# Designing a minibinder against a DjlA co-chaperone domain

Target, a co-chaperone DjlA N-terminal domain-containing protein from a Myxococcales bacterium: MELAEKKIYCEVLAQLLIVDGVFASEERAFLNAAMDRLGLTSEDRRDVFRNVNIDDSVESKLGKLGREARRELTAELERAARVDDVLAASERKLIARVREVMAL

Starting design, a minibinder of 69 residues: SPTIEEKMQVLRDALEILSRALRAHEIIYSLAKGVGNKRLMKIMEKRIKQVEGYMEELERMLRNLEAML

Predicted starting complex, target first:
Amino acid sequence: MELAEKKIYCEVLAQLLIVDGVFASEERAFLNAAMDRLGLTSEDRRDVFRNVNIDDSVESKLGKLGREARRELTAELERAARVDDVLAASERKLIARVREVMAL
Amino acid sequence: SPTIEEKMQVLRDALEILSRALRAHEIIYSLAKGVGNKRLMKIMEKRIKQVEGYMEELERMLRNLEAML
């Protein structure tokens, strides 16, 4: 992957993990590990975080990724779903907060 | 202690977040299907049903609170 594609890859990954616009610690750790594996500099990571917006079309960004990048993205998302349970982390916190407010 | 209106707003905010999560999960499913990742497809099917279940639960709570007004 070239640098520009790596950045778009990380933006898509971030937007799929962050549904409430806030990076939870589990999501940040997962994203940082992915960016470490891609060899992104601190400046490149800042660019990625600056371009993450929950209202941006994820589908449009996916269209800019080649076949190999898409395959790698699904492997990364499978890790998020299976090993770290990162996909469910913000949902669990949300439901716990709802139950607390509802006195359950 | 939160008011009925405050509880209703918490539920509406939570439902909006869950709706965004559901859309994200559906995009992941579609991506997995496009590359032939059957393991991720199966995981995301389960996740989608779970999020839908959460949304049904919160929608019921919201309707119950609305009936108290």

The binder lays two helices across a mostly helical site. On the target, L16, L62, L73 and L77 offer one hydrophobic patch, and L94, V98, V101 and M102 offer another, with the acidic E91 between them. All structures and binding changes here are computational predictions, not experimental observations.

Each variant is made from, and compared with, the working design, meaning the best one so far.

## The binder's first helix and adjoining loops

What is the call on P2M/H25N: keep, cut or indifferent?

Prediction: Indifferent; binding is flat. The binder's M2 rests against the target's V101, which proline only grazes, while the shorter N25 gives up histidine's hydrogen bond to the target's E91. The changes may cancel, or neither may matter much. The starting sequence remains the working design.

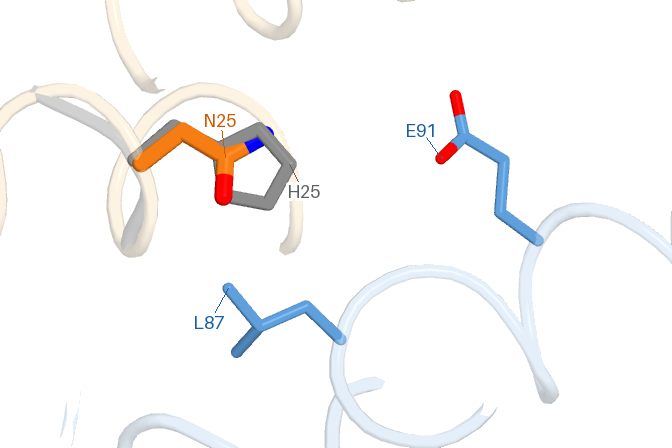
H25N near the target's L87 and E91, with the old side chain gray, the new one orange and target residues blue. Each close-up shows one of several predicted models, with close polar atoms joined by dashes; a bond that most other predictions lack is treated as absent in the text.

Is the N37Q variant expected to bind more strongly than the working design?

Prediction: No, about equally. In the loop between the binder's helices, glutamine makes the same hydrogen bond to the target's E78 as asparagine. Either amide seems able to reach, and N37 stays.

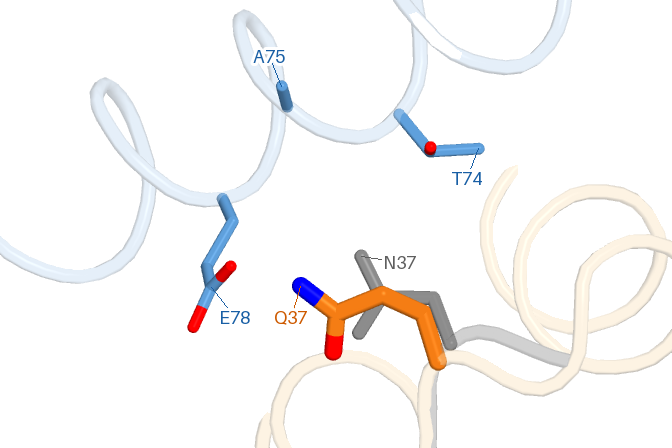
N37Q beside the target's T74, A75 and E78.

Would L31F/V35E be a gain or a loss for predicted binding?

Prediction: Neither one. The binder's F31 retains leucine's contacts with the target's L62, R70, L73 and T74 and extends to L77. E35 keeps valine's packing and adds a salt bridge to the target's R70. The extra contacts bring no net benefit, and the pair is set aside.

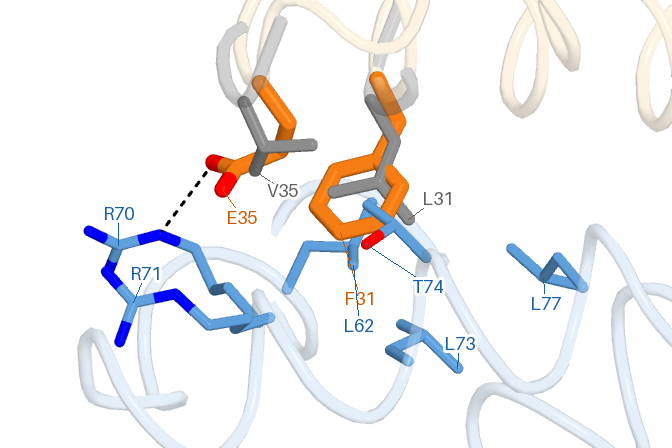
L31F/V35E among the target's L62, R70, L73, T74 and L77.

Does R23K damage binding in the model?

Prediction: It doesn't; binding is stable. The binder's R23 forms a salt bridge with the target's E59, whereas lysine hardly reaches it. That bridge probably contributes little, as is common where water competes for charged groups. Arginine remains.

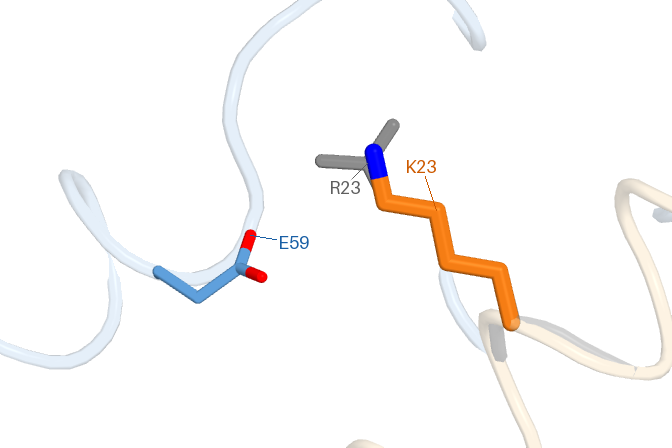
R23K opposite the target's E59.

Is the computed effect of K7I on affinity enhancing, neutral or detrimental?

Prediction: Neutral. Near the start of the binder's first helix, K7 leans on the target's M102, while isoleucine leans on V101 instead. This looks like an even exchange of nonpolar contacts, and K7 is retained.

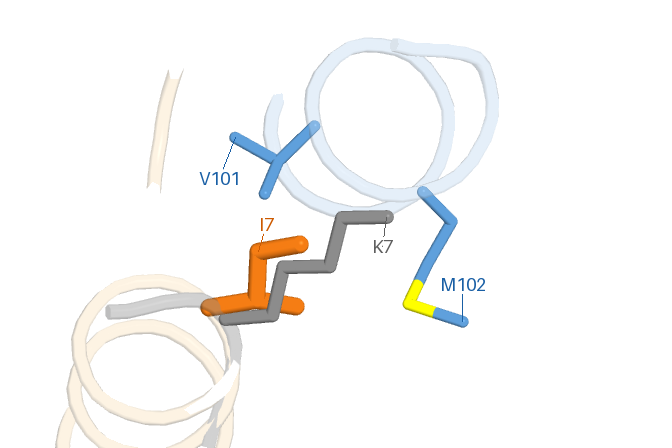
K7I next to the target's V101 and M102.

Keep, cut or indifferent: where does R20Y fall?

Prediction: Indifferent; binding holds level. The binder's R20 lies against the target's V19 and I54 and pairs with D55. Tyrosine preserves only the I54 contact, so this salt bridge also appears dispensable. The working design is unchanged.

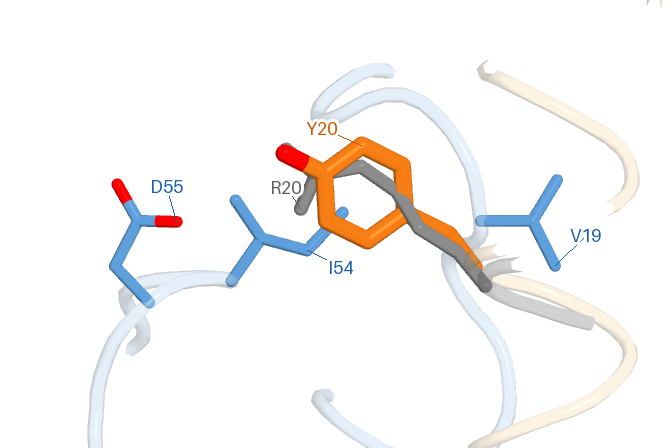
R20Y with the target's V19, I54 and D55.

## The target's backbone and acidic side chains

Is A24K/V51T a stronger predicted binder than the working design?

Prediction: Yes, stronger. In the binder's first helix, A24 touches only the target's L16. Lysine keeps that contact, lies along Q15 and hydrogen-bonds to the backbone of the target's Q15 and I18. In the binder's second helix, V51 barely meets the target's E91, while the similarly sized threonine packs against it and donates a hydrogen bond.

Both mutations plausibly help by supplying donors to oxygen atoms on the target, though their shares cannot be separated. This variant becomes the working design.

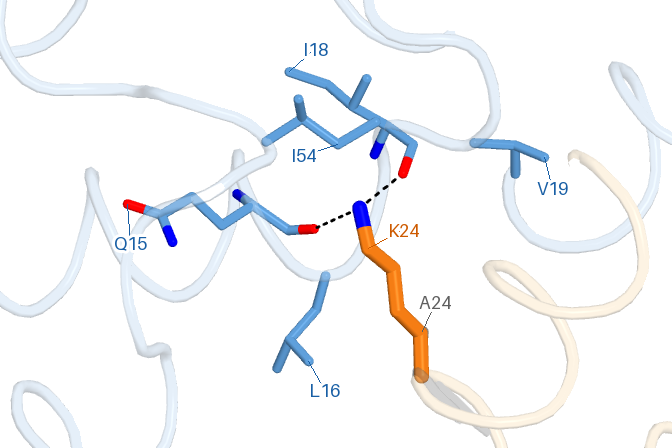
A24K beside the target's Q15, L16, I18 and V19.

Would R39I bring a modelled gain or a loss?

Prediction: Neither. Early in the binder's second helix, R39 forms a salt bridge with the target's E78 but also sits close to the like-charged R82. Isoleucine simply packs against E78. Removing an attraction and a repulsion together may even out, and R39 stays.

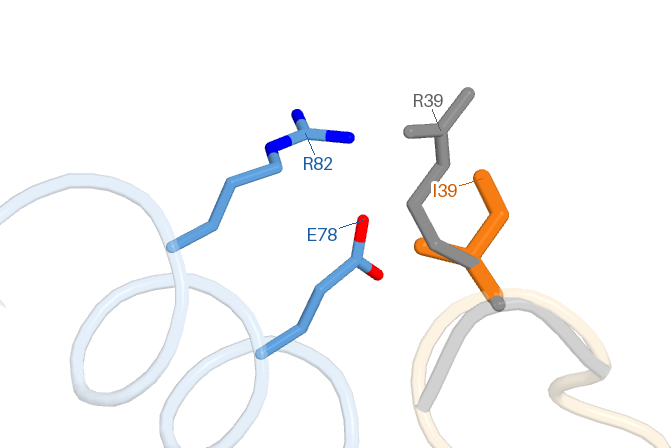
R39I near the target's E78 and R82.

## Along the target's last helix and its hydrophobic patches

Does A14Y/L58I harm predicted binding?

Prediction: It does; binding suffers. The binder's small A14 sits against the target's L94, and tyrosine spreads across L94, R97 and V98. I58 touches the target's I95 and V98 just as leucine does. Farther off, the binder's R20 and I27 lose the target's I54 and V58, respectively.

The bulky ring may nudge the binder out of its seat, although branched isoleucine could also disturb the second helix. Neither mutation is kept.

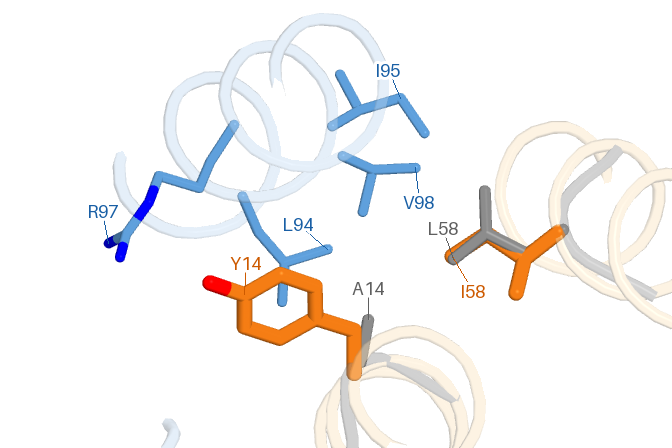
A14Y/L58I against the target's L94, I95, R97 and V98.

How does the model classify L11R: enhancing, neutral or detrimental?

Prediction: Detrimental. The binder's L11 packs against the target's M102, whereas arginine hydrogen-bonds to the backbone of M102 and L104. Along the same binder helix, A14 loses the target's L94 and I17 loses V19. A long, charged side chain seems to suit this nonpolar area poorly despite its new bonds, so it is rejected.

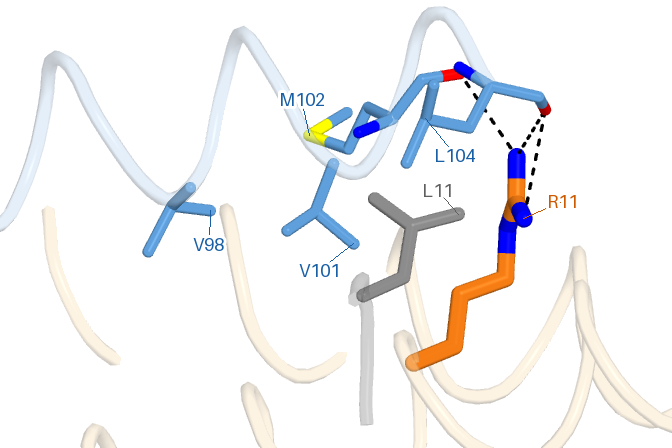
L11R among the target's V98, V101, M102 and L104.

What is the verdict on A21G: keep, cut or indifferent?

Prediction: Indifferent; binding barely moves. Midway along the binder's first helix, the methyl group of A21 touches the target's V19 and E91, while glycine only brushes E91. These small contacts appear to carry little weight. Alanine, generally the better helix former, remains.

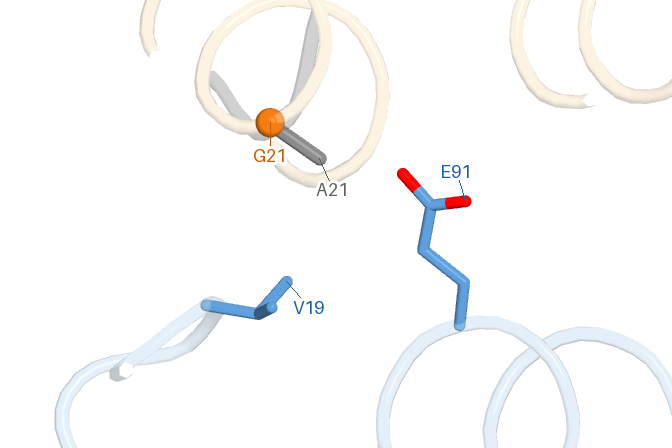
A21G between the target's V19 and E91.

Is L31Y/M61E expected to be a stronger binder than the working design?

Prediction: No, far weaker. The binder's Y31 gains a hydrogen bond to the backbone of the target's R70 but loses leucine's contact with L62. In the binder's second helix, M61 packs against the target's M102 and L104, while glutamate scarcely touches M102. The binder's V35 and L40 also shed contacts.

Both mutations put polar groups against hydrophobic surfaces, where shedding water is costly. Phenylalanine is tolerated at 31 in L31F/V35E, so a ring alone is unlikely to be the cause. The tyrosine hydroxyl, the glutamate or both could be responsible, and the variant is discarded.

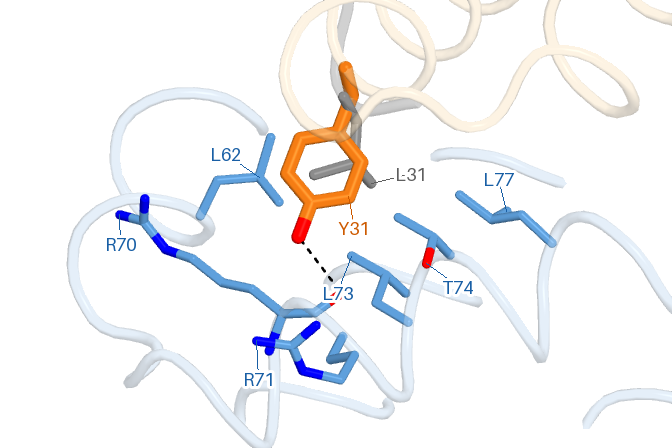
L31Y surrounded by the target's L62, R70, L73, T74 and L77.

Would L18I/K24N be a gain or a loss for computed binding?

Prediction: Neither one. Isoleucine at binder position 18 matches leucine's contacts with the target's E91 and L94. N24 loses lysine's hydrogen bond to the target's I18 but retains the bond to the Q15 backbone and the packing on L16. A shorter donor may therefore suffice, though the working design keeps L18 and K24.

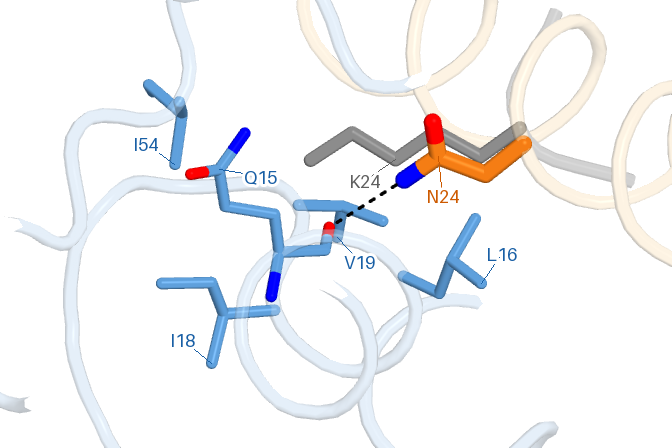
K24N beside the target's Q15, L16, I18 and V19.

Does A14Y/T51V damage modelled binding?

Prediction: It does; binding weakens. The binder's Y14 again reaches beyond the target's L94 to R97 and V98. Valine at 51 still touches the target's E91 but has no hydroxyl to bond with it, and the binder's L58 loses the target's I95.

Both variants containing A14Y fare worse, which casts suspicion on the tyrosine. It is never tested alone, however, and the missing hydrogen bond could also explain this result. A14 and T51 stay.

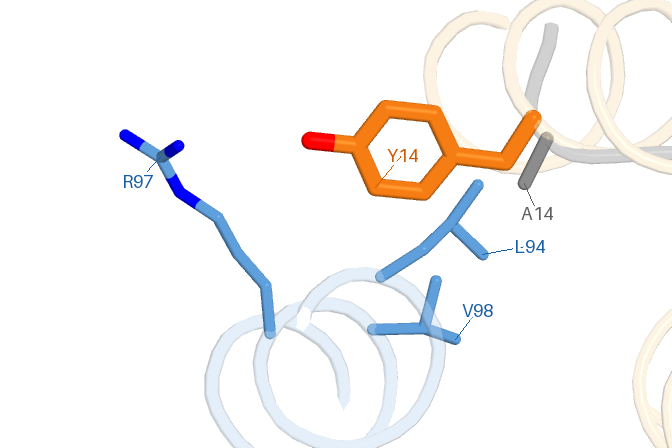
A14Y over the target's L94, R97 and V98.

Is the predicted effect of L11V enhancing, neutral or detrimental?

Prediction: Enhancing. Where the binder's L11 presses on the target's M102, the smaller valine only skims V98 and M102. The binder's P2 now packs against the target's L104, and K7 hydrogen-bonds to that residue's backbone.

Less bulk may let this end of the helix settle more comfortably, which would also fit the setback with arginine. Yet the same L104 contacts appear in both A14Y variants, so they cannot fully explain the gain. L11V joins the working design.

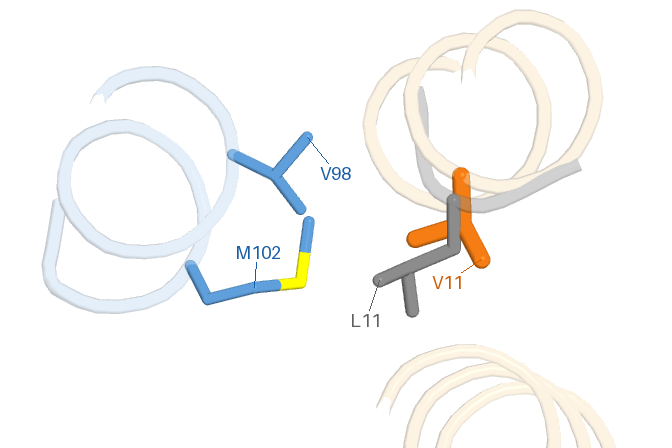
L11V facing the target's V98 and M102.

## The flanks of the site and the patch around the target's L16

What is the call on R20K/Y54W: keep, cut or indifferent?

Prediction: Indifferent; binding is flat. The binder's R20 rests on the target's I54, while lysine finds no lasting partner. In the binder's second helix, W54 keeps tyrosine's contacts with the target's E91 and I95 and adds R92. There seems to be room for a larger ring, but the pair offers no net advantage and is left out.

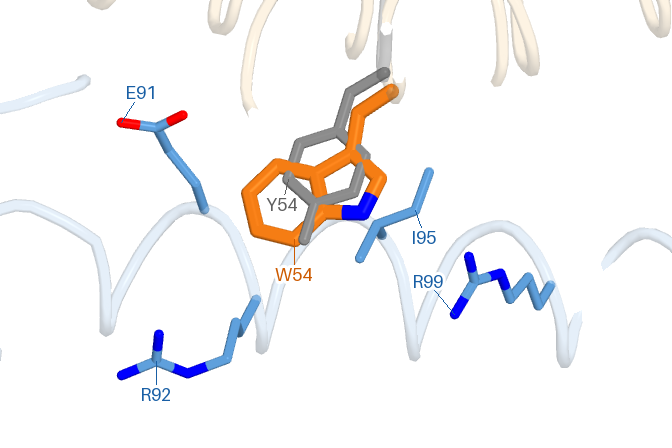
Y54W near the target's E91, R92, I95 and R99.

Is the R23H variant a stronger predicted binder than the working design?

Prediction: No, equivalent. By now the binder's R23 has no stable contact with the target, and histidine makes a hydrogen bond to the target's E59. As with R23K, the link to E59 seems to matter little. R23 is retained.

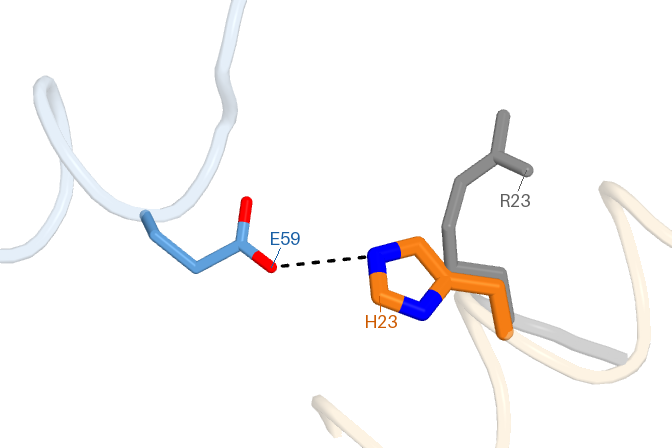
R23H opposite the target's E59.

Would S1Q/I27K be a gain or a loss in the model?

Prediction: A loss. At the binder's tip, serine and glutamine alike only graze the target's L104. The binder's I27 packs against the target's L16, V58 and E59, and lysine abandons all of them. It instead lies against the target's L17 and V19, hydrogen-bonds to the L17 backbone and forms a salt bridge with the target's E27.

The change of partners suggests a shifted pose, perhaps because a charge fits badly in the hydrophobic spot that isoleucine fills. I27K is the likelier cause, though it is not tested alone. Both mutations are dropped.

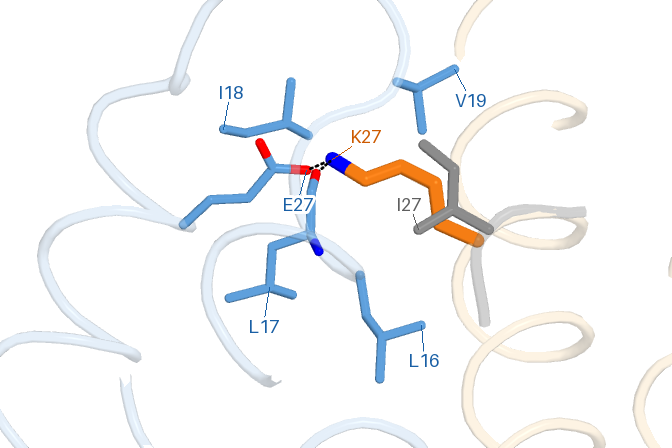
I27K with the target's L16, L17, I18, V19 and E27, showing the old binder laid onto the new pose.

## What this target wants from a binder

The best design overall carries L11V, A24K and V51T. It is predicted to bind better than the starting design, with a confidently modelled interface.

Final design: SPTIEEKMQVVRDALEILSRALRKHEIIYSLAKGVGNKRLMKIMEKRIKQTEGYMEELERMLRNLEAML

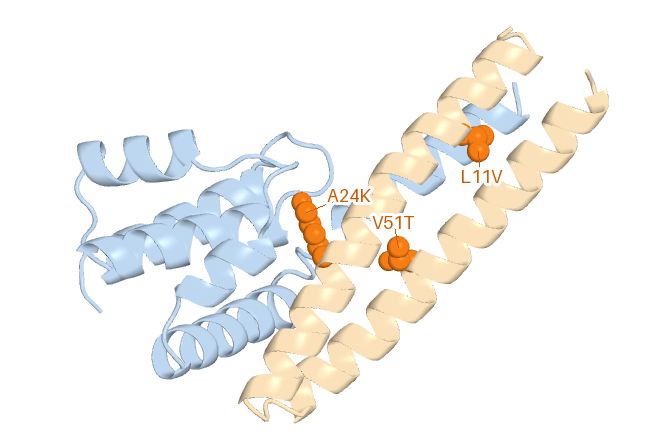
The whole final complex, with the target pale blue, the binder pale orange and side chains that differ from the start as orange spheres.

The predictions favor hydrophobic side chains over both nonpolar patches. The binder's I27, I28, L31 and L40 cover the target's surface from L16 and V58 to T74 and L77. The binder's V10, A14, L58, M61 and L65 line the target's last helix from L94 to M102. Several of these are never varied, so their role is inferred from contacts. Compact side chains are favored at binder position 11 and probably at 14.

Between the patches, the predictions favor hydrogen-bond donors: lysine, or perhaps asparagine, at binder position 24 for the target's backbone around Q15, and threonine at 51 for the target's E91. Binder positions 20, 23, 37 and 39 tolerate the substitutions tried, and salt bridges there seem to add little.

The predictions argue against arginine at binder position 11. Less certainly, because these mutations come in pairs, they also discourage tyrosine at 14 or 31, lysine at 27 and glutamate at 61. On this target, a new hydrogen bond or salt bridge appears to be a poor trade when it disturbs hydrophobic packing.